Mutating a nanobody against a bacterial DUF4440 protein

This site on a bacterial DUF4440 domain-containing protein mixes oily and charged chemistry. Aromatic and aliphatic side chains lie among glutamates and arginines, beside a loop rich in proline and aspartate. A binder has to cover the nonpolar patches while leaving buried polar groups with hydrogen-bond partners.

Target sequence: MTRASCEPARTTDPDLVAIRDELASREPVFHRPEWGTTRADFDRMLAGCFWETGASGRRYSRAFVLDELERRYASPPLDDDWESCDFHCQRLADDLYLLTYSLRQGARETRRSTIWQRAGSEWKIVFHQGTIVQDA

Starting nanobody (VHH): EVQLVESGGGLVQAGGSLRLSCAASGFSVSYANSYWYRQAPGKEREWVAAISFSGGTKYADSVKGRFTISRDNSKNTVYLQMNSLKPEDTAVYYCNVFYPADSMVPISYWGQGTQVTVSS

The two are predicted to dock like this:
Amino acid sequence: MTRASCEPARTTDPDLVAIRDELASREPVFHRPEWGTTRADFDRMLAGCFWETGASGRRYSRAFVLDELERRYASPPLDDDWESCDFHCQRLADDLYLLTYSLRQGARETRRSTIWQRAGSEWKIVFHQGTIVQDA
Amino acid sequence: EVQLVESGGGLVQAGGSLRLSCAASGFSVSYANSYWYRQAPGKEREWVAAISFSGGTKYADSVKGRFTISRDNSKNTVYLQMNSLKPEDTAVYYCNVFYPADSMVPISYWGQGTQVTVSS
Repeated sequence: MTRASCEPARTTDPDLVAIRDELASREPVFHRPEWGTTRADFDRMLAGCFWETGASGRRYSRAFVLDELERRYASPPLDDDWESCDFHCQRLADDLYLLTYSLRQGARETRRSTIWQRAGSEWKIVFHQGTIVQDA
Repeated sequence: EVQLVESGGGLVQAGGSLRLSCAASGFSVSYANSYWYRQAPGKEREWVAAISFSGGTKYADSVKGRFTISRDNSKNTVYLQMNSLKPEDTAVYYCNVFYPADSMVPISYWGQGTQVTVSS
């Protein structure tokens, strides 16, 4: 029995398509220098309560993520070879959205989940989690 | 445990060559962006060369045409071939790797460095 028979049918609510597309234009987060490249820029993108679980299962604090981003953008840029697809957006509460998508980086594929909060005219990330897709 | 171990440094005459190796364990270099940096006595650490996980390369102007970065995925090792060495290339050379697939941010790892000394 293959995994294909258990796949969900995921369709973004028509009322959320515009939000899905806006949030998708920001993902994969921090790989898009057009949204900012400084620690101050990244600090504005993260909610005060932010943390993440990496695809390895390791957990990363807000402070660690900001430190790594600052170091990343002090290094000479390399063209990232990534591709994202299969975006789905769900409203969890007023001004709070779950965005899910698939991300391929070279031969490795992960599923990403980002909880986005709308704060006035800005978007802030509350939580992110990656999961490695294993071939079946 | 993630580790990066540099080797291949040493004393060489100006005009000579050395090949540095950075052996990685605990992750695959085939999914990482890899960098060589160097730090001369009394100076700040400076970038030298980079190779992306897709194979694209970049070089600092001071080494372009003389140094070549490469990667052997089967040995999980990144290399820096240094030719036409000059006394100003004297430095401790560091391997640095950004592993992009785990966090939403690529995680950075550093080796302990290997000394290169170019005598005039």

All structures and outcomes here come from computation, and none has been measured in an experiment. Residues are numbered sequentially along each chain, without an antibody numbering scheme. Every mutation is in the binder and is judged against the current lead, initially the starting nanobody.

1. Q: Binder S52 in CDR2 rests on target L78, while F98 in CDR3 lies against target R71, R72 and S75. What does S52->R + F98->P do? A: The pair is expected to hurt. The variant has no reliable pose, so its contacts are unknown. Arginine may crowd the leucine, or proline may distort the base of CDR3, but the effects cannot be separated.

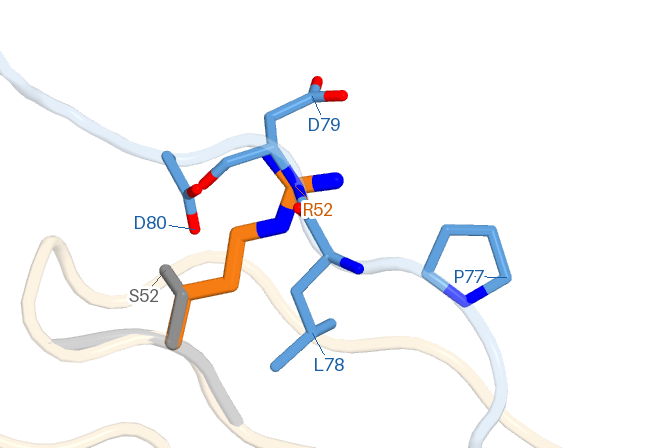
S52->R, with the variant laid onto the earlier pose, shows the old side chain in gray, the new one in orange and target P77, L78, D79 and D80 in blue. Dashes in these pictures mark polar contacts in a single prediction; the text follows the consensus of the predictions, so the two can differ.

2. Q: Binder S108, late in CDR3, hydrogen-bonds through its backbone to target E68. How does S108->L fare? A: It underperforms in silico, and its placement on the target is uncertain. Leucine keeps the same backbone groups, so the likely cause is a larger, oily side chain beside a carboxylate.

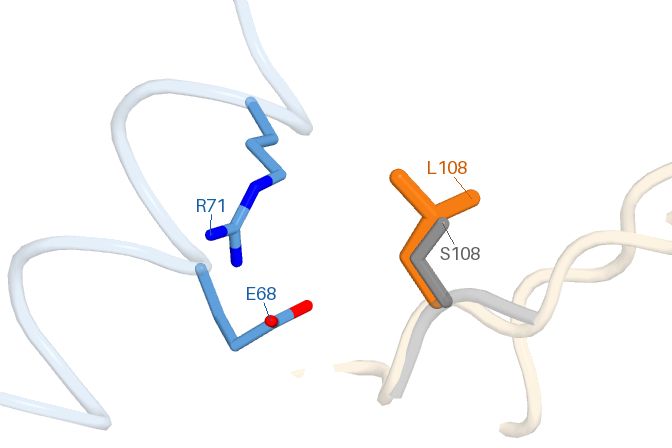
S108->L is shown with target E68 and R71.

3. Q: Binder S52 touches target L78, and Y109 in CDR3 only grazes target R58. What follows from S52->K + Y109->K? A: The combination is expected to reduce affinity. No dependable pose emerges. One lysine may be too long for the spot by L78 and the other may repel R58, though neither is tested alone.

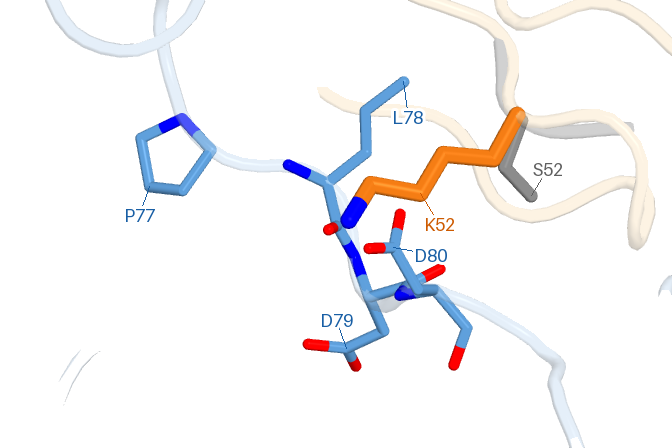
S52->K, with the variant laid onto the earlier pose, is shown with target P77, L78, D79 and D80.

4. Q: In CDR3, binder Y99 hydrogen-bonds to target R108, while A101 leans on that arginine and bonds through its backbone to target R112. What about Y99->F + A101->Y? A: This variant is expected to hurt binding, and its geometry is unresolved. Phenylalanine lacks the tyrosine hydroxyl, and a ring at 101 needs much more room than a methyl group. Either could be responsible.

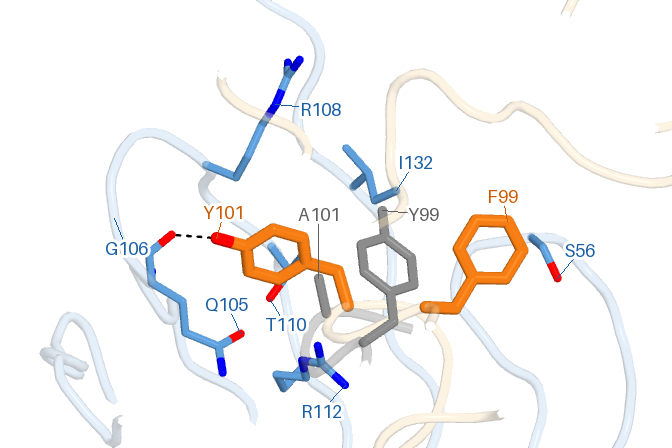
A101->Y and Y99->F are shown with nearby target residues including Q105, R108, T110 and R112.

5. Q: Binder S54 in CDR2 brushes target D81, and I107 in CDR3 sits against target Y60, F64 and E68. How does S54->Q + I107->H compare? A: It underperforms the current lead in silico. The complex cannot be modelled with confidence. Polar histidine may suit the aromatic patch less well than isoleucine does, but the glutamine could also contribute.

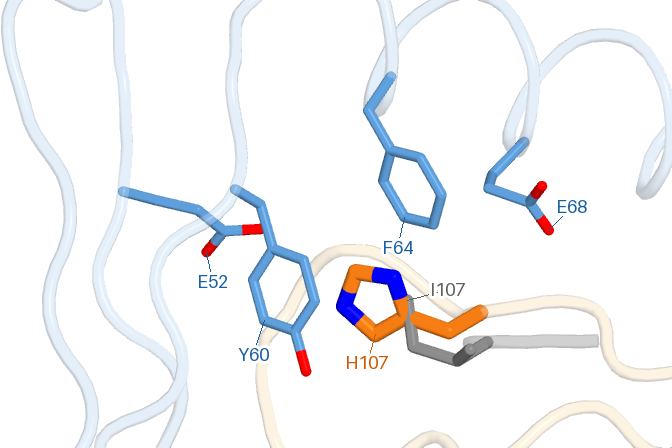
I107->H is shown with target E52, Y60, F64 and E68.

6. Q: Binder S108 makes its backbone bond to acidic target E68. What happens with S108->K? A: Lysine is expected to reduce affinity, again without a trustworthy pose. An opposite charge is apparently not enough. Taken with leucine, this suggests limited room for a long side chain.

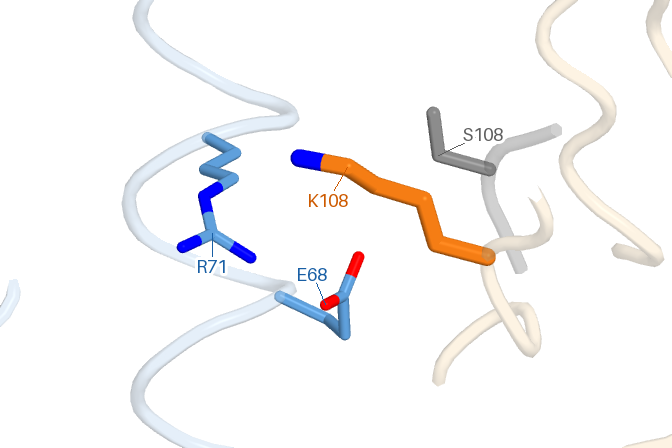
S108->K is shown with target E68 and R71.

7. Q: Binder K58 in CDR2 hydrogen-bonds to the backbone of target P77 and lies along L78. What does K58->R change? A: It is expected to make little difference, and the current lead stays. Arginine reproduces both contacts, while binder V105 picks up target V65. Either long, basic side chain seems able to do this job.

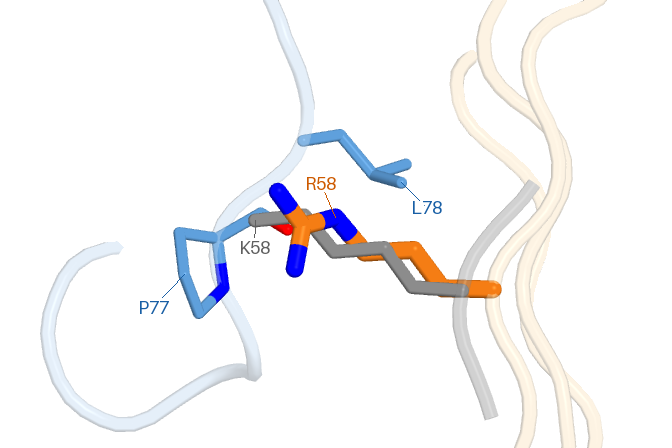
K58->R is shown with target P77 and L78.

8. Q: Binder P100 in CDR3 forms a backbone hydrogen bond to target Q105. What is the effect of P100->F? A: It is expected to help, and the variant becomes the current lead. The new ring only skims target H31 and Q105, and the backbone bond is gone. Elsewhere, binder V105 reaches target V65, binder S108 adds a side-chain bond to target E68, and binder Y31 leaves target A107. The ring's own contacts explain little, so removing proline may let the loop settle differently.

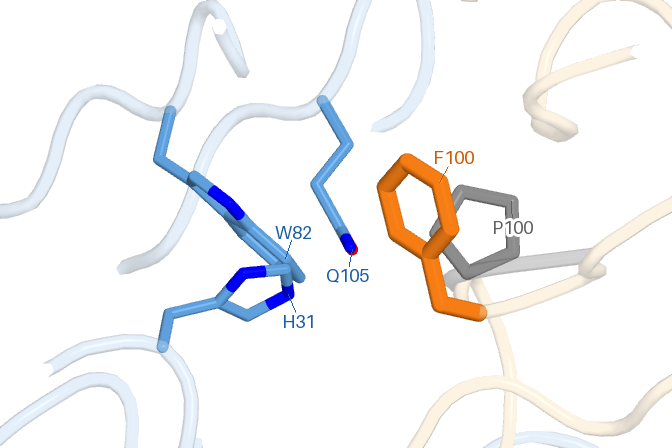
P100->F is shown with target H31, W82 and Q105.

9. Q: Binder S108 now holds target E68 through both backbone and hydroxyl. How does S108->Y perform? A: It is expected to reduce affinity sharply. No credible pose is found. Tyrosine also has a hydroxyl, but carries it much farther from the backbone. All the replacements tried here are bulkier than serine, which points to size as the common problem.

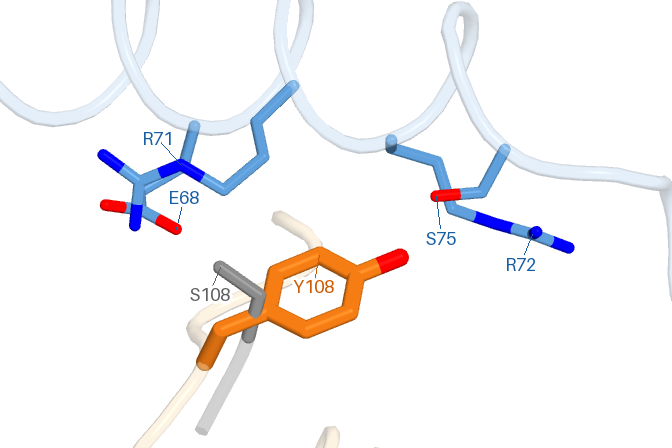
S108->Y is shown with target E68, R71, R72 and S75.

10. Q: Binder M104 in CDR3 sits among target V29, F30, F50, E52 and H128, with a backbone bond to E52. What does M104->Y do? A: Tyrosine is expected to enhance affinity and is carried forward. It keeps the backbone bond and most of the packing, reaches target I125 and hydrogen-bonds to target E27. Binder F53 and S54 lose touch with target Q105 and D81, respectively. The ring probably fills this largely nonpolar pocket while its hydroxyl finds a polar partner.

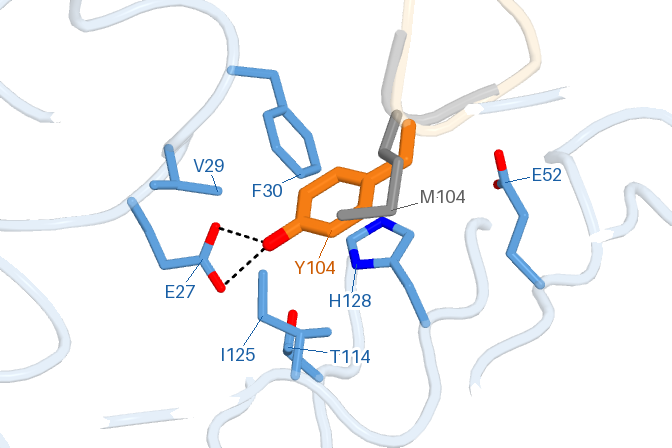
M104->Y is shown with target residues including E27, V29, F30, E52, I125 and H128.

11. Q: Binder K58 engages target P77 and L78, and binder F98 covers target R71, R72 and S75. What comes of K58->D + F98->S? A: The pair underperforms by a wide margin in silico. Neither new residue keeps a stable contact. Also lost are the bond from binder Y35 to target P76, the packing of binder S52 on target L78 and a bond from binder S108 to target E68. Both replacements are probably too short, and aspartate brings negative charge near an acidic loop, but their shares are unknown.

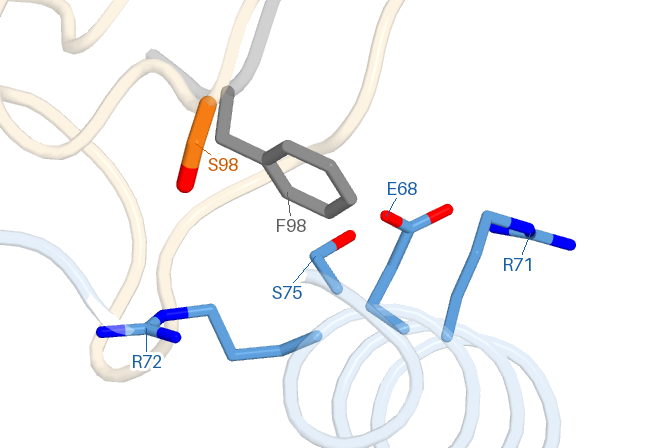
F98->S is shown with target E68, R71, R72 and S75.

12. Q: With binder F98 lying on target R71, R72 and S75, how does F98->Q alone fare? A: It is expected to hurt. Glutamine keeps target R72 and hydrogen-bonds to S75, but gives up R71. Binder N33 and Y37 gain bonds to target D80 and S75, and binder F53 regains target Q105, while binder S108 loses a bond to target E68. The new polar contacts apparently do not make up for a flat ring against the arginines.

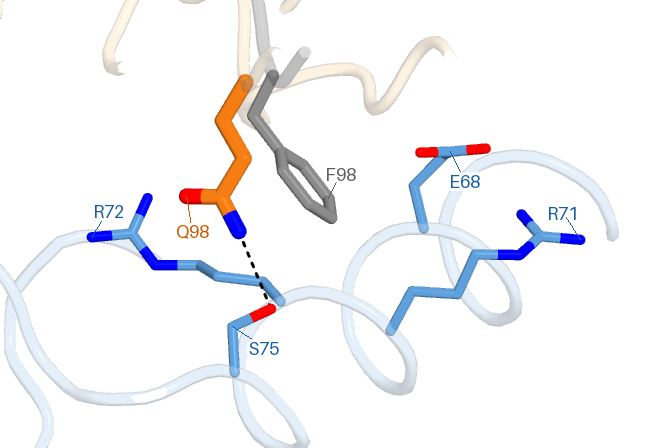
F98->Q is shown with target E68, R71, R72 and S75.

13. Q: In CDR2, binder S52 rests on target L78 and G56 just brushes it. What about S52->V + G56->R? A: Together they are expected to reduce affinity. Valine still touches L78, arginine makes only a glancing contact with target D81, and binder S108 loses a bond to target E68. Arginine seems to gain little for the loss of a flexible glycine, though valine may share the cost.

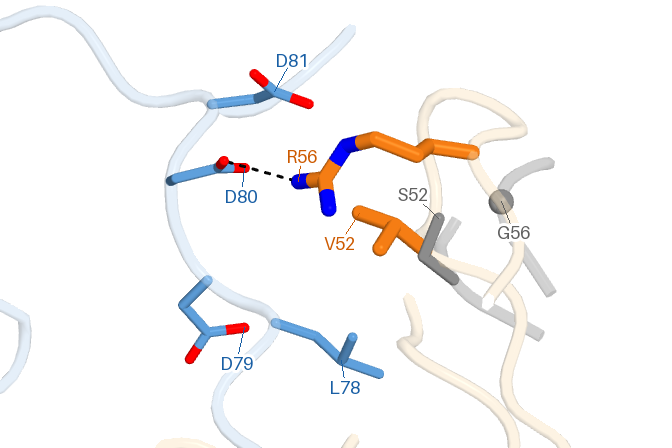
S52->V and G56->R are shown with target L78, D79, D80 and D81.

14. Q: Binder Y104 occupies its pocket, bonding to target E27 and, through its backbone, to target E52. What does Y104->W do? A: Tryptophan underperforms in silico. It retains target V29, F30, F50, I125 and H128, but loses both hydrogen bonds, and its backbone bonds to target H31 instead. The larger ring, which lacks a hydroxyl, probably shifts the loop.

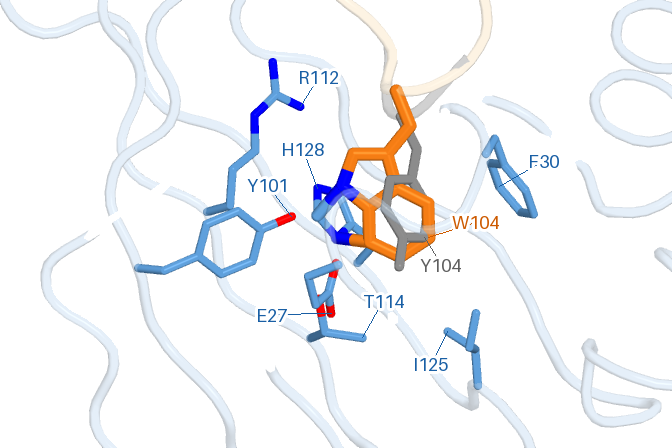
Y104->W is shown with target residues including E27, F30, I125 and H128.

15. Q: Binder N33 in CDR1 touches target L78, and binder A101 leans on target R108. What results from N33->H + A101->G? A: The pair is expected to enhance affinity greatly and becomes the current lead. Histidine keeps L78 and hydrogen-bonds to target D80 and the backbone of D79, while glycine bonds through its backbone to R108. Binder F53 regains target Q105, binder S54 bonds to target D81, and binder F100 settles on target H31. Histidine may anchor the acidic loop while glycine lets CDR3 sit closer, but neither can be credited alone.

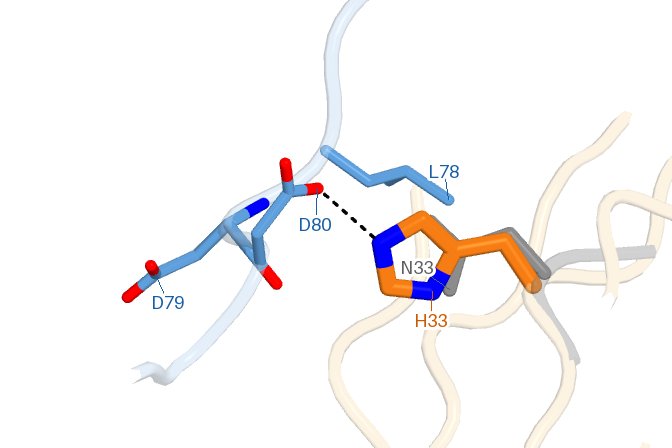
N33->H is shown with target L78, D79 and D80.

The best design overall carries N33->H + P100->F + A101->G + M104->Y. It far outperforms the start in silico, and its interface is predicted with confidence.

Final sequence: EVQLVESGGGLVQAGGSLRLSCAASGFSVSYAHSYWYRQAPGKEREWVAAISFSGGTKYADSVKGRFTISRDNSKNTVYLQMNSLKPEDTAVYYCNVFYFGDSYVPISYWGQGTQVTVSS

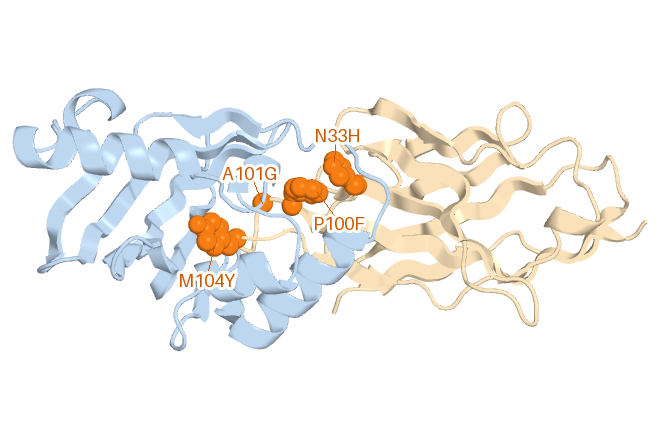
The whole final complex shows the target in pale blue, the binder in pale orange and the side chains that differ from the start as orange spheres.

For this target, the predictions favor a CDR3 that combines ring packing with well-placed hydrogen bonds. Binder position 104 does best as tyrosine, packing on target V29, F30, F50, I125 and H128 while bonding to E27. Binder F98 suits the target arginines R71 and R72, phenylalanine beats proline at binder 100, and binder 108 does best as a small serine beside target E68. Binder D102 and S103, never mutated, supply a polar network to target E52, A55, S56, Y60 and R112, with binder V105 and I107 covering nonpolar surface nearby.

Along the target loop from P76 to D81, the predictions favor packing around L78, lysine or arginine at binder 58, and histidine at binder 33 when paired with glycine at 101. They disfavor bulky side chains at binder 108, tryptophan at 104 and loss of the ring at 98. Larger residues at binder 52 and the changes at 54, 56, 99, 107 and 109 call for caution, though that evidence comes only from paired mutations.